The target is the transcriptional regulator TrmB, or possibly one domain of it.

Target sequence: MIDFACKEFEIDAVVKCSLNLTRADLQILKYFIENDEKYHTAENISTSLNFDLSTAQKTVKKLHEKQILIRLQSNLDGGGYVFVYKVKSKKEIKDIIMSTVQSWIRRLENELEIWADDK

Starting minibinder sequence: GPITKASLERFGAEAIRTLGEKMKKKPVSPEALAAIRFFAVSLGIALSPAAQGEDDDADDEDKAYNQKLTEEYYQKAKAGYRDAIKLFEAQ

Predicted complex (target, then binder):
């Protein structure tokens, strides 16, 4: 379903807009998807994609809050900790994206029903 | 000039009103429903916070991309609307 619909709507546009992502957020998400068997720190992302660490930190926090990434705490030897992140399955991500797309359709359908019921 | 959010919202409201009038008069064919859904998704993309540049983190390049995205999906929304109207008029 998503692949067929995205061929008409460029998949990057759908993902960016349904998840409210910047271009940098989208690039980082794509990297997570391409490396979906590993956990990454924000520093790993920053180094691998040549983004400022603050940008990478903001993006992984955002993607985790949107339930796209799994987050685990990794304790450091000297005390403190670091978060590590891994992307959820493609199916889980697709379901989240399609939920937003379906909400756009449902909102329109509801507006038409209300309008059609007016005197 | 580039499409504004207000102009896009006005287009959406006017299109919905016209489609509602057509739907009161005629049954909605599967083809018309598909066109209406294409309109809805295209409009949703064009009005999305990301496309409207409502993210504080957007740099100049992202802003240019967002403007292009809004224009592209506005054109797609108009196409879906026009297709739906044609399908209602052909019935």
């Amino acid at each position: 379903m998503i692949d067929f619909a995205c061929k008409e709507f460029e998949i990057d546009a759908v993902v960016k807009c349904s998840l409210n992502l910047t271009r940098a957020d989208l690039q980082i998400l794509k990297y997570f998807i391409e490396n979906d068997e590993k956990y990454h720190t924000a520093e790993n992302i920053s180094t691998s994609l040549n983004f400022d660490l603050s940008t990478a930190q903001k993006t992984v926090k955002k993607l985790h809050e949107k339930q796209i990434l799994i987050r685990l705490q990794s304790n450091l030897d000297g005390g403190g900790y670091v978060f590590v992140y891994k992307v959820k399955s493609k199916k889980e991500i697709k379901d989240i994206i399609m939920s937003t797309v379906q909400s756009w359709i449902r909102r329109l359908e509801n507006e038409l029903e209300i309008w059609a019921d007016d005197k | 000039g580039p499409i504004t959010k207000a102009s896009l919202e006005r287009f959406g409201a006017e299109a919905i009103r016209t489609l509602g009038e057509k739907m009161k008069k005629k049954p909605v064919s599967p083809e018309a429903l598909a066109a209406i859904r294409f309109f809805a998704v295209s409009l949703g993309i064009a009005l999305s916070p990301a496309a409207q540049g409502e993210d504080d983190d957007a740099d100049d390049e992202d802003k240019a991309y967002n403007q292009k995205l809004t224009e592209e999906y506005y054109q797609k929304a108009k196409a879906g609307y026009r297709d739906a109207i044609k399908l209602f008029e052909a019935q």

All structures and outcomes here are computed predictions, and none has been checked by experiment.

## Mutant 1: positions 38 and 45

Changing the binder's F to W at position 38 and I to V at position 45 was predicted to be strongly deleterious. Both sit in the second helix, where F38 had rested against the target's F9, and I45 against its C17 and W104. The mutant could not be placed on the target reliably. A bulkier ring may have crowded one spot, or the shorter valine left a gap at the other.

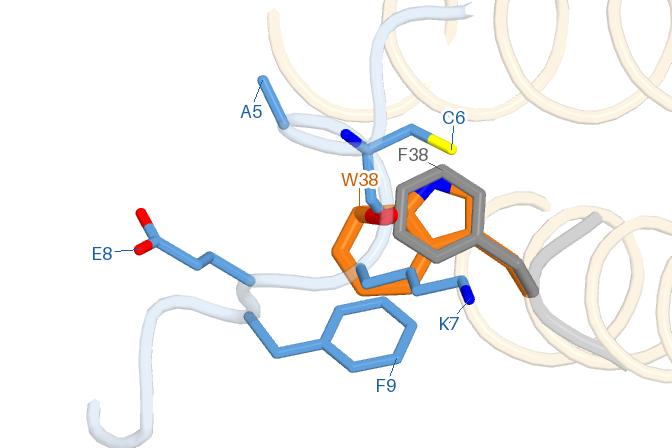
F to W at position 38 near target K7, E8 and F9, with the old side chain gray, the new one orange and target residues blue. Here and below, any dashes link polar atoms that lie close in one sampled model; only those that persist from model to model count as bonds in the text.

## Mutant 2: positions 21 and 65

E to K at position 21, with Y to F at position 65, was predicted to destabilize the complex severely. In the binder's first helix, K21 kept the glutamate's contact with target W115. In the third, Y65 had lain against target K16 and R23, but F65 touched only K16. The missing hydroxyl may have mattered beside these charged residues, though the charge reversal could also be responsible.

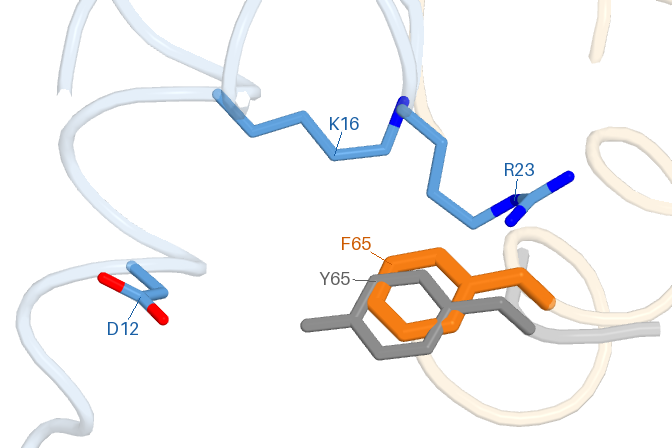
Y to F at position 65, with target D12, K16 and R23.

## Mutant 3: positions 34 and 55

The pairing of A to E at position 34 and D to N at position 55 was predicted to be beneficial, and became the best design so far. E34, in the binder's second helix, made a new contact with target I2.

The loop residue D55 had formed a salt bridge with target K62, but also sat near the negatively charged target D25. Uncharged N55 instead hydrogen-bonded to the backbone of target N20, while binder D57 picked up K62. Easing the repulsion while retaining a bridge to K62 plausibly helped, although neither mutation was tested alone.

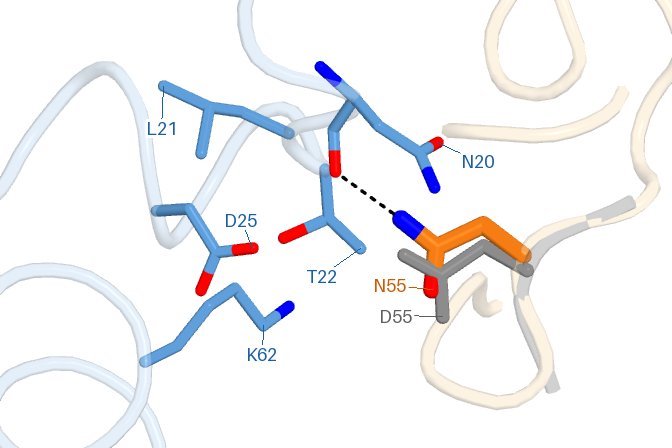
D to N at position 55, with target N20, T22, D25 and K62.

## Mutant 4: positions 61 and 85

Next came E to D at position 61 and I to V at position 85, together predicted to stabilize the complex. Both were kept in the best design so far. These third-helix positions offered little explanation: residue 61 only grazed target R23 in either form, and residue 85 had no consistent target contact. The benefit may have been indirect, since binder I16 now reached target E111 and binder N55 gained a hydrogen bond to target N20.

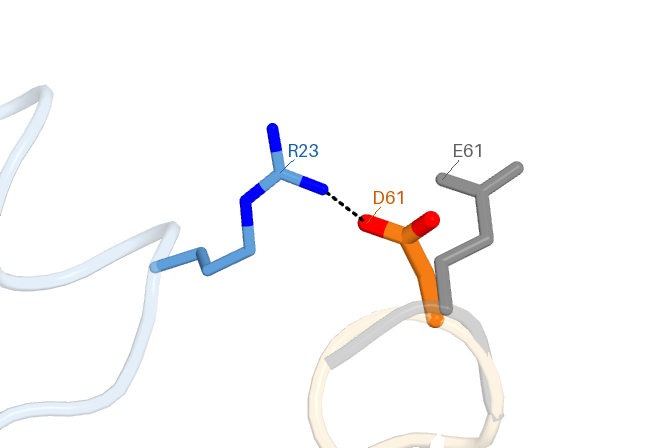
E to D at position 61, with target R23.

## Mutant 5: positions 38 and 53

The predicted effect of F to N at position 38, plus G to N at position 53, was neutral, and neither was kept. The binder's N38 still touched target F9 despite being smaller and polar, while residue 53, also in the second helix, stayed off the interface. Elsewhere, binder I36 gained target L108, but binder I16 and L69 lost target L112 and A13, respectively.

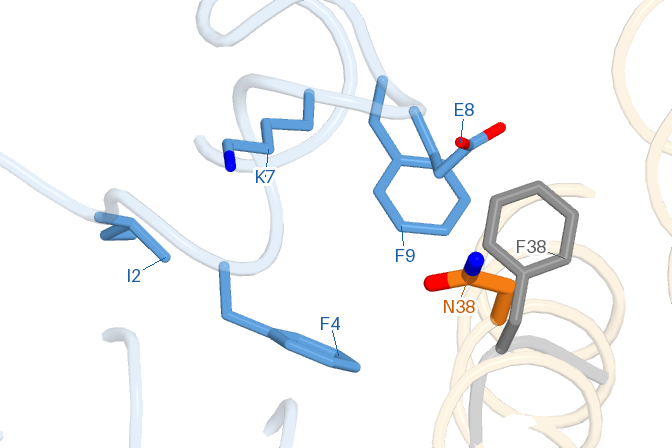
F to N at position 38, with target F4, E8 and F9.

## Mutant 6: positions 26 and 38

K to Y at position 26, combined with F to N at position 38, was predicted to be deleterious. The binder's loop residue 26 did not engage the target in either form. N38 kept the contact with target F9 and added a hydrogen bond to target E8, so the contacts did not explain the decline. An extra hydrogen bond was no guarantee of a better design.

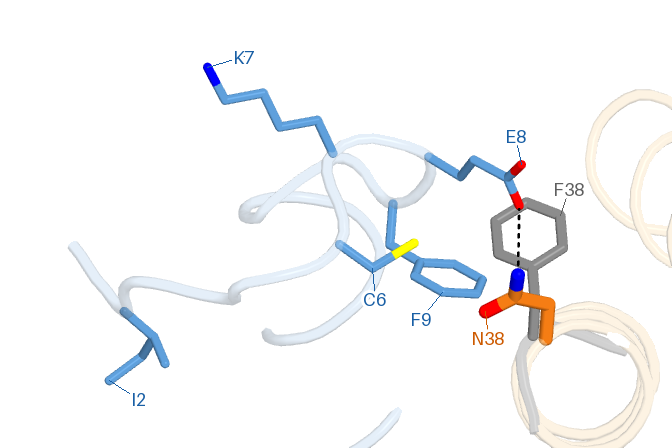
F to N at position 38, with target K7, E8 and F9.

## Mutant 7: positions 38 and 60

F to N at position 38, this time with D to E at position 60, was predicted to destabilize the complex. Binder N38 again touched target F9, and residue 60, in the third helix, remained clear of the target. However, binder I45 lost target V14, and binder N55 lost a hydrogen bond to target N20. Asparagine at 38 had featured in neutral and deleterious mutants, so its own effect remained uncertain.

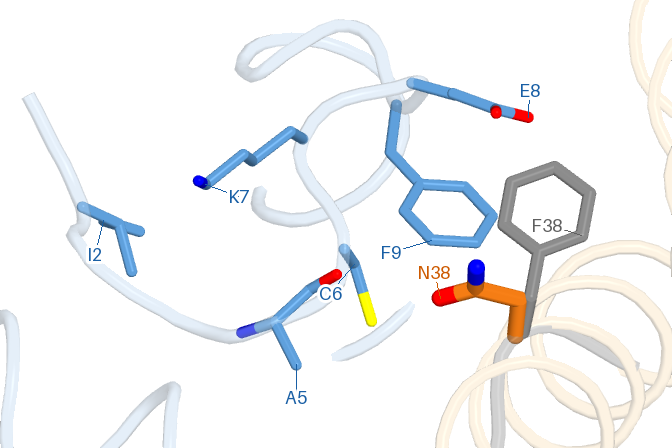
F to N at position 38, with target A5, E8 and F9.

## Mutant 8: positions 20 and 24

Introducing G to W at position 20 and K to W at position 24 was predicted to be highly deleterious. G20, in the binder's first helix, had brushed target L112 and W115, while the loop residue K24 had lain along target W115, A116 and K119. No dependable arrangement of the complex emerged, perhaps because there was too little room for the large rings.

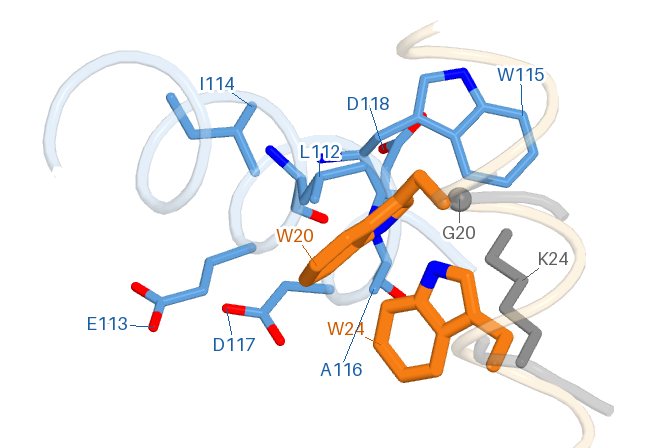
G to W at position 20 and K to W at position 24, overlaid on the earlier design's pose, with target L112, W115 and A116.

## Mutant 9: positions 19 and 83

A large destabilization was predicted for L to Q at position 19 with D to H at position 83. The binder's residue 19 skimmed target L112 both before and after, and H83, in the third helix, gained a contact with target F4. These contacts did not account for the loss. One possibility is that the leucine supported the first helix within the binder's fold, a job poorly suited to polar glutamine.

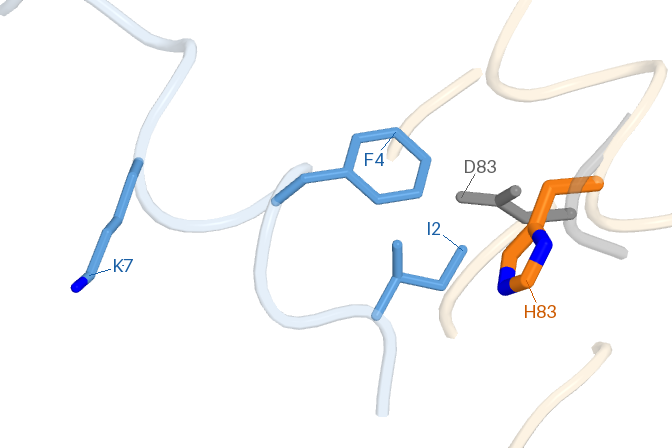
D to H at position 83, with target I2, F4 and K7.

## Mutant 10: positions 48 and 69

S to V at position 48 and L to F at position 69 were jointly predicted to be very deleterious, leaving the binder's placement uncertain. Its S48, in the second helix, had touched target C17, and its L69, in the third, target A13. Both mutations added bulk against small neighbors on the target, so either may have prevented a close fit.

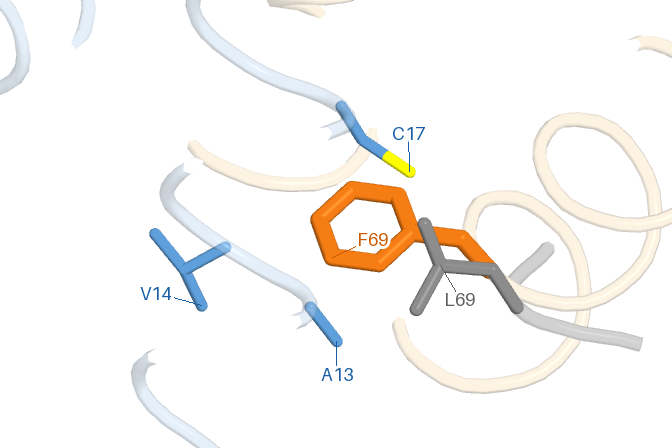
L to F at position 69, with target A13, V14 and C17.

## Mutant 11: positions 24 and 49

With K to P at position 24 and P to A at position 49, the complex was predicted to be more stable, making this the best design so far. The binder's P24 gave up the lysine's contacts with target W115, A116 and K119. Residue 49, in the second helix, traded a faint contact with target N20 for one with target C17.

The binder also shifted. Its E21 left target W115 and its I16 left target L112, but its I36 settled against target L108 and L112, and its S48 hydrogen-bonded to the backbone of target C17. Proline restricts the backbone, so adding one to a loop and removing one from a helix may have seated the second helix better. The two contributions could not be separated.

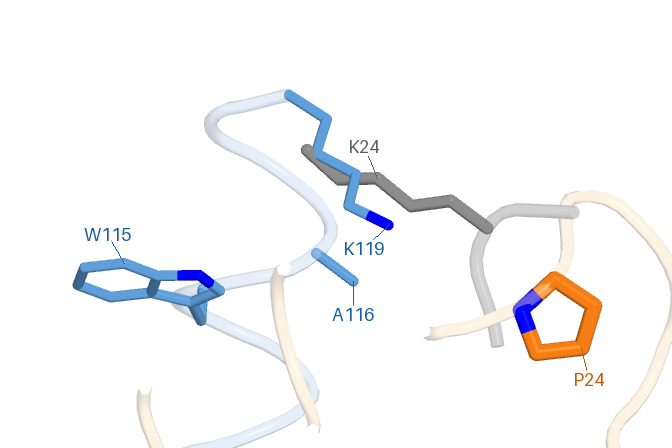
K to P at position 24, with target W115, A116 and K119.

## Mutant 12: positions 17 and 40

R to L at position 17, alongside A to P at position 40, was predicted to be neutral and was not kept. In the binder's first helix, L17 lightly touched target E111 and W115, where the arginine no longer had a regular partner. P40, compact and nonpolar like alanine, preserved the second helix's contacts with target I105 and L108. New first-helix contacts, including a salt bridge from binder E9 to target R107, may have balanced those lost by binder I36 and F39.

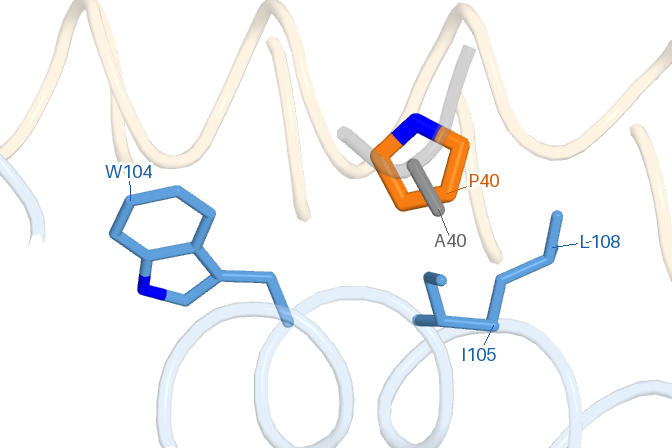
A to P at position 40, with target W104, I105 and L108.

## Mutant 13: positions 16 and 73

The mutant with I to L at position 16 and Y to F at position 73 was predicted to be deleterious. Binder L16 kept target L108 and also reached target E111 and L112. In the third helix, F73 still lay against target F9 and A13, but lacked the hydroxyl that had bonded Y73 to the backbone of target E10. That lost bond is a likely cause, though the leucine cannot be ruled out.

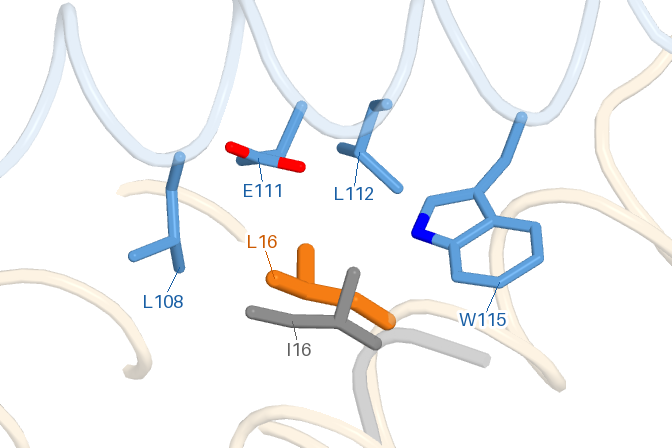
I to L at position 16, with target L108, E111 and L112.

## Mutant 14: positions 38 and 49

Swapping F to M at position 38 and A to F at position 49 was predicted to destabilize the complex greatly. Binder F38 had covered target E8 and F9, and binder A49 had just reached target C17, but the mutant had no trustworthy position on the target. Since even asparagine at 38 had preserved a modelled interface, crowding by the new ring at 49 seemed the likelier cause.

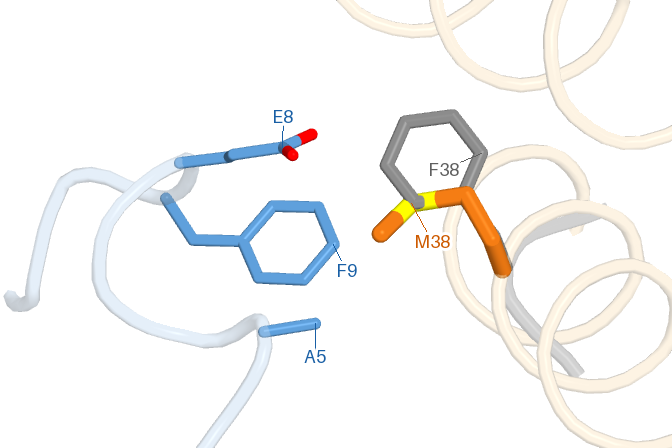
F to M at position 38, with target A5, E8 and F9.

## Mutant 15: positions 17 and 65

R to Y at position 17 and Y to W at position 65 had a neutral predicted effect, so neither was carried forward. Binder Y17 gained target W115, while binder W65 kept target K16 and R23 and extended to target D12 and L26. The wider contact brought no net benefit. Tryptophan, like tyrosine but unlike phenylalanine, can donate a hydrogen bond, which may suit these charged surroundings.

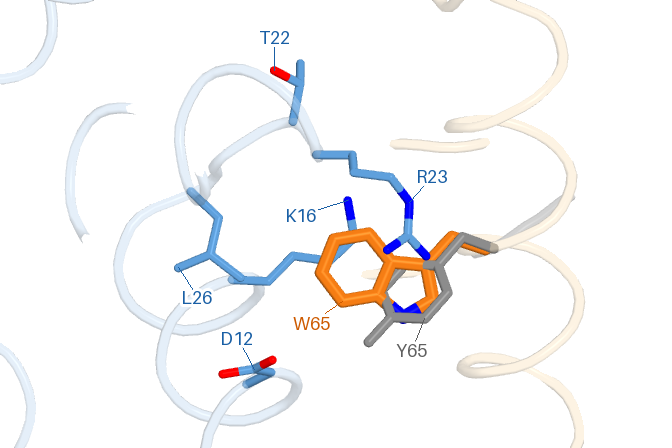
Y to W at position 65, with target D12, K16, R23 and L26.

## Mutant 16: positions 37 and 41

Together, R to L at position 37 and V to S at position 41 were predicted to be severely deleterious, and no convincing complex formed. In the binder's second helix, R37 had touched target I105 and made a salt bridge with target E109. V41 had nestled among the target's F4, F9, V101, W104 and I105. Leucine cannot form that bridge, and polar serine is a poor match for an oily pocket, so both could have contributed.

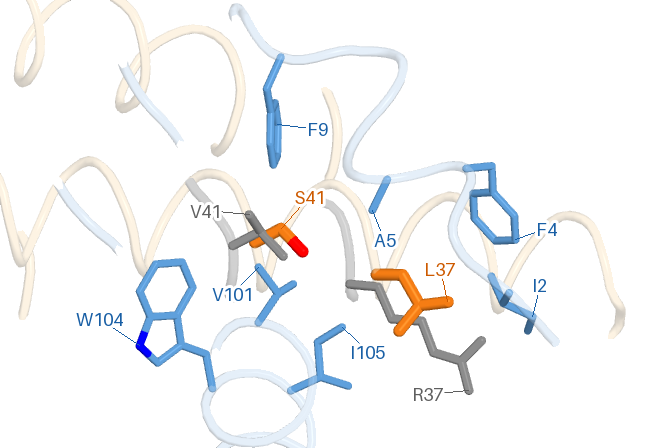
R to L at position 37 and V to S at position 41, with target F4, F9, V101, W104 and I105.

## Mutant 17: positions 20 and 21

G to E at position 20, with E to Y at position 21, was predicted to leave stability about unchanged, and was not kept. Binder E20 only skirted target E111 and L112, and residue 21 had no lasting target contact in either form. After the binder's shift, this stretch of the first helix appeared peripheral.

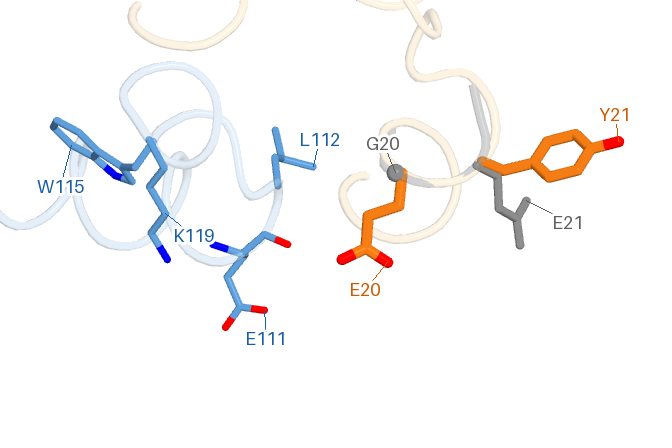
G to E at position 20 and E to Y at position 21, with target E111, L112 and W115.

## The final design

The best design overall was mutant 11. It carried K to P at position 24, A to E at 34, P to A at 49, D to N at 55, E to D at 61 and I to V at 85. Its interface was modelled with confidence, and its complex was predicted to be far more stable than the starting one.

Final sequence: GPITKASLERFGAEAIRTLGEKMPKKPVSPEALEAIRFFAVSLGIALSAAAQGENDDADDDDKAYNQKLTEEYYQKAKAGYRDAVKLFEAQ

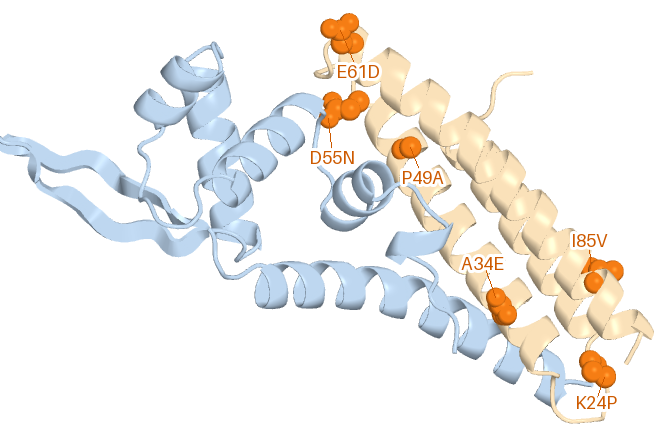
The final complex, with the target pale blue, the binder pale orange and side chains that differ from the start as orange spheres.

## What the target wants

The predictions favor a closely fitting, mostly nonpolar second helix. The binder's V41 belongs in the pocket formed by target F4, F9, V101, W104 and I105, with binder I45 against target F9, C17 and W104. Binder I36, F39 and a compact residue at 40 cover target L108, and the first helix adds I16 and L19 against target L108 and L112. Nothing tried at binder position 38 improved on phenylalanine beside target F9.

Around this core, they favor well-placed polar groups. Binder R37 pairs with target E109, while binder Q52, D62 and N66 engage target K16. Binder S48 and Y73 hydrogen-bond to the target's backbone at C17 and E10, and binder position 65 appears to suit tyrosine or tryptophan.

Because mutations came in pairs, the cautions are tentative. The predictions argue against extra bulk at binder positions 48, 49 and 69, polar replacements at 19 and 41, tryptophans at 20 and 24, and stripping the hydroxyl from Y65 or Y73. They also lean toward keeping acidic side chains away from target D25. Here, added contacts often brought no gain, while modest changes at the edges of an intact core did.